Minibinder edits against a bacterial solute-binding protein

Target, a solute-binding protein family 3/N-terminal domain-containing protein: MKRLTGRSATIFAAVLLIAGCDRLPRDSAGALKKIESERQVRVGVAEHEPWVRWEGDRATGLEPELIEQWAQTLGARIVWRRDSVAELVKALHRREIDVLAAGLEETTPYAPEVAASQPYLEAPDREGKKTPRVIAATQGESALLFSLDRFLGQQDEAKLSQRLHELSQPAP

Starting minibinder, 72 residues: SFEELENKDFTQEELQEIFKELKKEYKKQKKEGKLTKKQIKMIERFEKAFKKTKNKKNKKDNLARIYLLLNE

In silico complex, binder last:
Amino acid sequence: MKRLTGRSATIFAAVLLIAGCDRLPRDSAGALKKIESERQVRVGVAEHEPWVRWEGDRATGLEPELIEQWAQTLGARIVWRRDSVAELVKALHRREIDVLAAGLEETTPYAPEVAASQPYLEAPDREGKKTPRVIAATQGESALLFSLDRFLGQQDEAKLSQRLHELSQPAP
Amino acid sequence: SFEELENKDFTQEELQEIFKELKKEYKKQKKEGKLTKKQIKMIERFEKAFKKTKNKKNKKDNLARIYLLLNE
Repeated sequence: MKRLTGRSATIFAAVLLIAGCDRLPRDSAGALKKIESERQVRVGVAEHEPWVRWEGDRATGLEPELIEQWAQTLGARIVWRRDSVAELVKALHRREIDVLAAGLEETTPYAPEVAASQPYLEAPDREGKKTPRVIAATQGESALLFSLDRFLGQQDEAKLSQRLHELSQPAP
Repeated sequence: SFEELENKDFTQEELQEIFKELKKEYKKQKKEGKLTKKQIKMIERFEKAFKKTKNKKNKKDNLARIYLLLNE
């Protein structure tokens, strides 16, 4: 291991101190840790076909499918809640949900109020223009956000585009 | 809810200083060839997101993302 110079050691120490006693990437609220220990993740959805469809007591569509796969990597079941985007943003702030899925565009007017994932797919809007799509999480829950980012970054964009197209077709 | 109080310990000035140091480390690793093209694209996206937001929690999240990518 290389010995750090005085300046480099001071900078690394400052980064650790600014993150408190925890490393910078750790949640101050511990949301990811709580999800893993309770084996439960709370997901709010707003209807936006084919991204999200609400079917009585569960969500279907491209984003619920992705979130189910991500939740499986955490060993967690999903507790679904359906509401408007505006109400779900409030629920994120109140820590009543962990994740918000609504086929959000990167340019969503709610961007200042949520922690948006990296864009995981370029897809047409209502006007046919391809726009980057994101899933949102609670602001300041950096480990949770990074877990979601890493999962989404591992997905094959071509396969996601194909799945979105399939979900846009009428049911058999 | 108490975790929001911990996040208020970060000033805009402190967040900016962390960003400057992470940017130095990024440039170093990029010059040394330690980063894939995908990692470079992601780090630069998070740098842009850091600069764009005024929200301190979002700034912190983007710094954490950069930090984690540089320490993979």

The site included target loop residues V114, A116, Q139 and G140, a helix bearing S142, L145, F146 and D149, and the nonpolar I18 and P25. Binder helix 4 supplied most of the starting contacts. Every structure and effect on binding described here came from computation, not from experiment.

1. The first candidate carried R65Q in helix 4. Binder R65 had hydrogen-bonded to the backbone of target A116, rested against L145 and formed a salt bridge with D149. Predicted affinity fell sharply relative to the start. The candidate could not be placed reliably, but the shorter, neutral glutamine presumably could not replace the charge pairing.

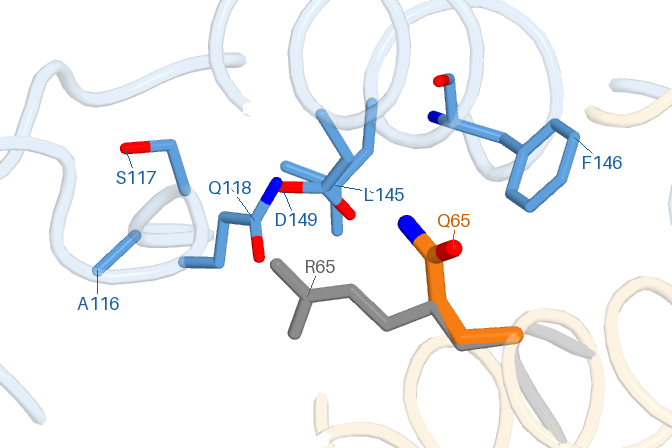
R65Q laid onto the earlier pose, with the old side chain gray, the new one orange and target residues, including A116, L145 and D149, blue. Dashes in these pictures mark polar contacts in a single prediction; only those that persist from model to model count as bonds in the text.

2. D61E lengthened a helix 4 aspartate that hydrogen-bonded to target S142 and the G140 backbone and lay against G140 and L145. The predicted effect was strongly negative, and no dependable binding arrangement emerged. Because the charge was preserved, the extra methylene probably spoiled a close geometric fit.

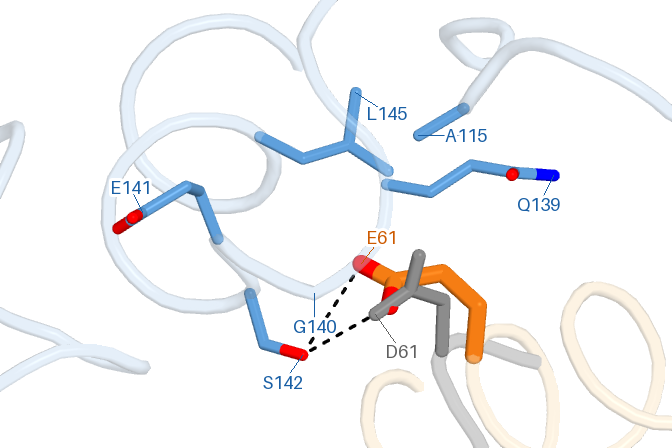
D61E beside target G140, S142 and L145.

3. R65L put a hydrophobic side chain in place of the arginine that engaged target A116, L145 and D149. Predicted binding was greatly reduced, with the binder's placement left uncertain. Leucine can offer nonpolar contact, but that apparently could not compensate for the hydrogen bond and salt bridge.

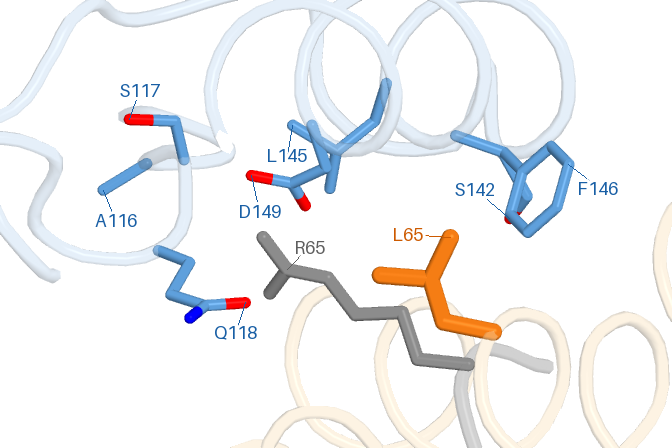
R65L beside target A116, L145 and D149.

4. L68A trimmed a helix 4 leucine seated against target P25 and F146. The edit was predicted to diminish binding. In a shifted pose, alanine still reached F146 but not P25, suggesting that this patch needed a larger nonpolar side chain.

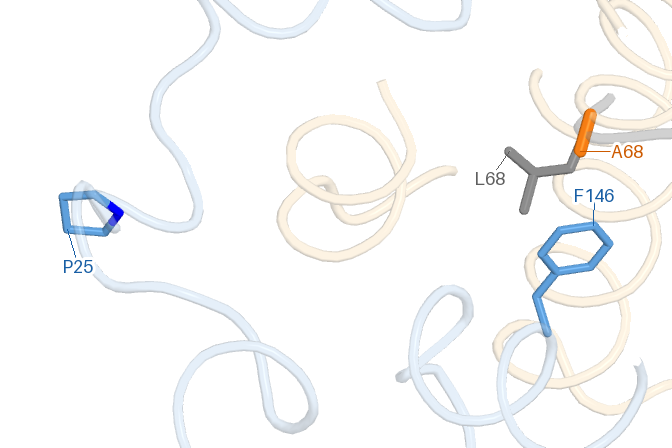
L68A with target P25 and F146.

5. K60L replaced a helix 4 lysine that only grazed target L24, G140 and S142. Predicted affinity fell. Leucine brushed S142 alone and the binder moved, its Y67 gaining target A19 while its D61 lost packing against target G140. Disturbing D61 may have cost more than the added contact returned.

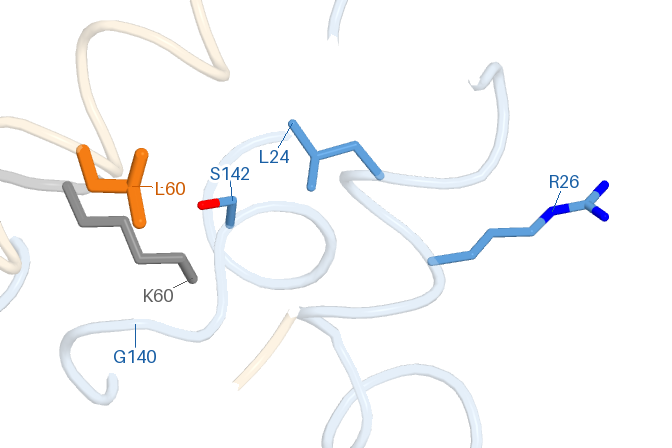
K60L near target L24, G140 and S142.

6. E4Q neutralized a helix 1 glutamate with no consistent target partner. Predicted binding was essentially unchanged, and the edit was not kept. The pose moved, but glutamine found no partner either, which probably explained the indifference.

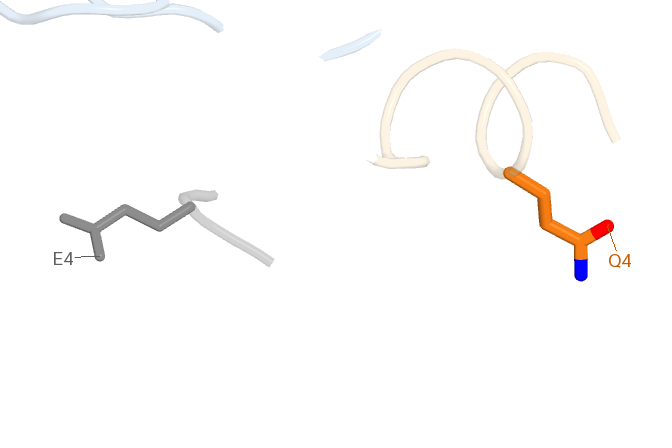
E4Q, with the old binder laid onto the new pose and no target residue near enough to draw.

7. K24D reversed the charge of a helix 2 lysine that lacked any lasting target contact. The predicted effect was neutral, so lysine stayed. Aspartate also remained unengaged as the pose shifted, suggesting that charge here mattered little.

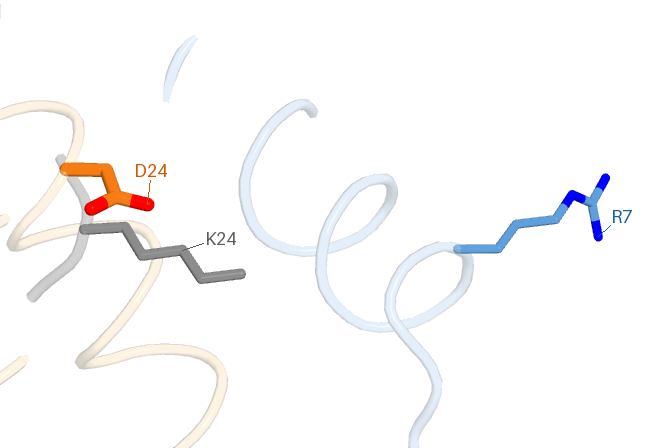
K24D with target R7.

8. R65H substituted an imidazole ring for the arginine spanning target A116, L145 and D149. It was predicted to diminish binding severely and gave no trustworthy pose. Histidine is shorter and mostly neutral, so, like glutamine and leucine, it likely lacked the required combination of reach and positive charge.

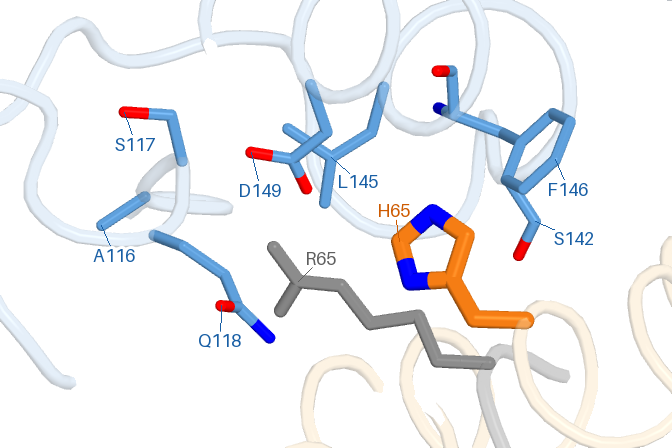
R65H beside target A116, L145 and D149.

9. K38V removed a helix 3 lysine that hydrogen-bonded to the backbone of target G153. Predicted binding was improved, and this candidate replaced the start as the best design so far. Valine made no persistent target contact, so the contacts did not explain the gain; the accompanying change of pose may have contributed.

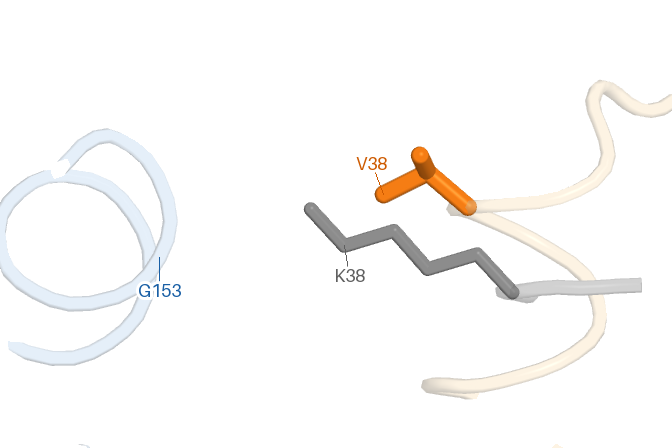
K38V with target G153.

10. On the K38V background, E17K reversed a helix 2 charge that had formed a salt bridge with target R3. Predicted affinity held about level, and the edit was dropped. The binder repositioned and lysine lay against target I18, perhaps offsetting the lost ion pair.

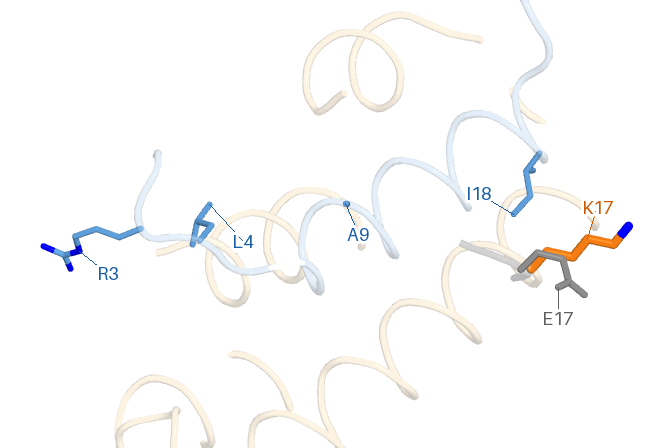
E17K near target R3 and I18.

11. N71W placed a bulky aromatic at the end of helix 4, where asparagine had lightly touched target C21. The predicted effect was negative. The pose changed and tryptophan found no stable contact, possibly because this edge offered no pocket for its ring.

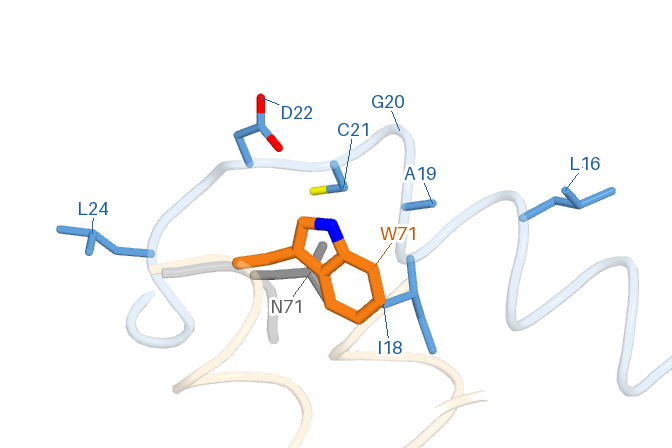
N71W near target A19, G20 and C21.

12. K57I exchanged a helix 4 lysine lying against target Q139 for a branched hydrocarbon. Predicted affinity rose, and the edit joined K38V in the best design so far. Isoleucine retained the Q139 contact. As the pose adjusted, binder Y67 met target A19 and binder N58 lost its packing against Q139. The contact at position 57 apparently relied on nonpolar surface more than on charge.

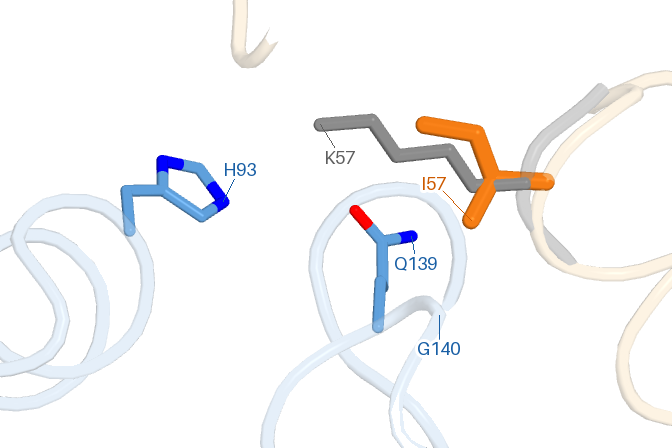
K57I with target H93, Q139 and G140.

13. E4A shortened the helix 1 glutamate, which still had no regular target partner. Predicted binding hardly changed, and glutamate was retained. Alanine skimmed target L17 in an altered pose, while binder Y67 lost target A19. Together with E4Q, this suggested a tolerant position.

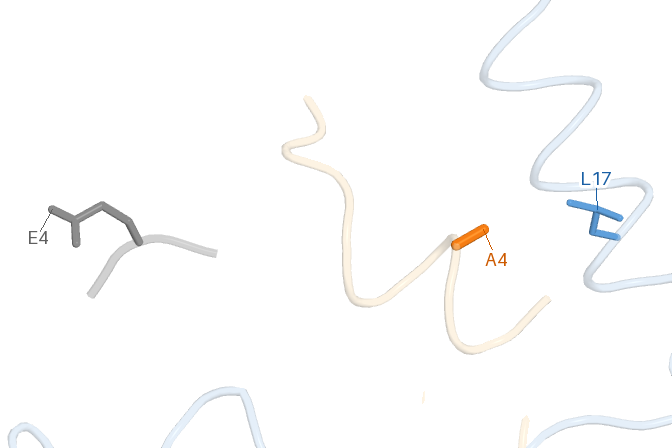
E4A near target L17, with the old binder laid onto the new pose.

14. R45H replaced a helix 3 arginine that, in the best design so far, leaned on target P119. The predicted effect was negligible, and the edit was set aside. With the binder displaced, histidine contacted target Q118 and P119, and binder E14 reached target I11. Either side chain seemed adequate for covering the proline.

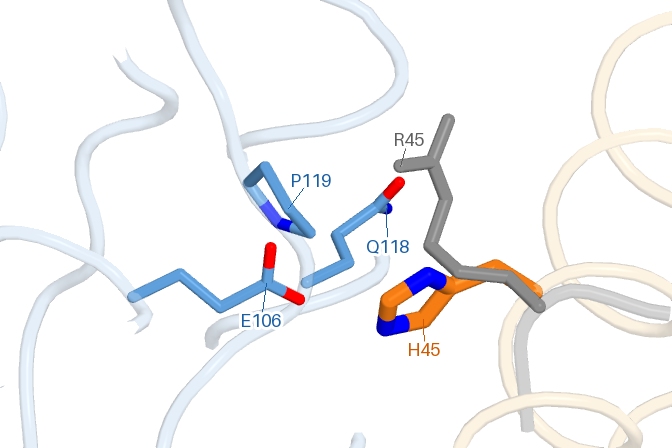
R45H with target E106, Q118 and P119.

15. K8G removed the side chain of a lysine in the loop after helix 1 that had no sustained target contact. The edit was predicted to boost binding and was carried forward with K38V and K57I. Glycine was likewise unengaged, but in the new pose binder F2 settled against target S142 and A143, and binder E6 hydrogen-bonded to the S142 backbone. Binder Y67 lost target A19. A more flexible loop may have let helix 1 approach the site.

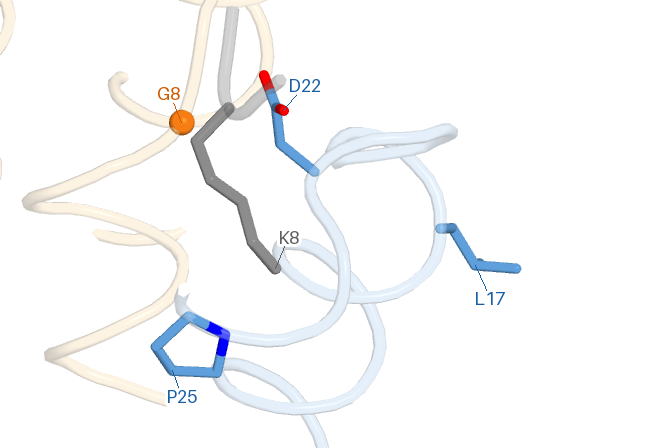
K8G with target L17, D22 and P25.

16. D61T put a neutral, branched residue in place of the aspartate that engaged target G140, S142 and L145. Predicted affinity fell steeply. Threonine kept the S142 hydrogen bond but lost the G140 and L145 contacts. In the shifted pose, binder E6 gained a hydrogen bond to target S142 and lost one to the A143 backbone, while binder N7 met target P25. Taken with D61E, this implied a need for both the carboxylate and its short reach.

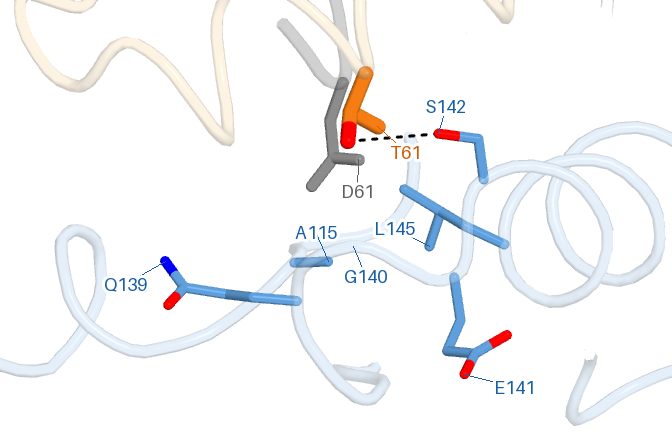
D61T beside target G140, S142 and L145.

The best design overall combined K8G, K38V and K57I. Its predicted binding was greatly improved over the start, and its interface was modelled with confidence.

Final sequence: SFEELENGDFTQEELQEIFKELKKEYKKQKKEGKLTKVQIKMIERFEKAFKKTKNKINKKDNLARIYLLLNE

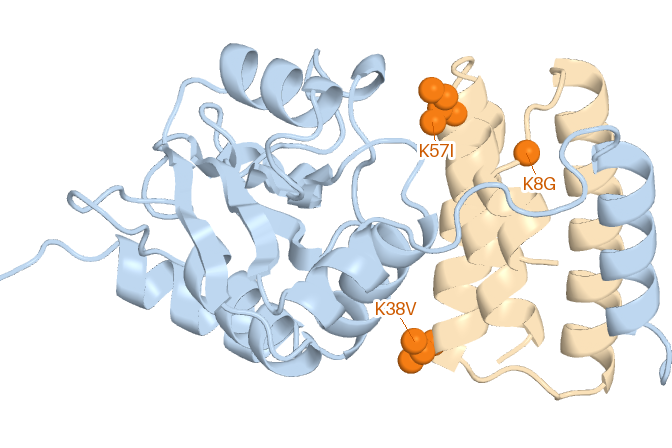
The final complex, with the target pale blue, the binder pale orange and the K8G, K38V and K57I edits as orange spheres.

The predictions favored a binder anchored by two charged residues on helix 4: aspartate at 61, fitted to target G140 and S142, and arginine at 65, linking the target's A116 backbone and D149. Around them, they preferred leucine to alanine at binder position 68, against target F146, and isoleucine to lysine at 57, against target Q139. Binder N58 added hydrogen bonds to target A111, V114 and Q139, though it was never varied. Glycine at binder position 8 and valine at 38 were also favored, probably through their influence on the pose, while positions 4, 17, 24 and 45 tolerated the edits tried. The predictions argued against leucine at 60, tryptophan at 71 and, most strongly, changing the length or charge of binder D61 or R65.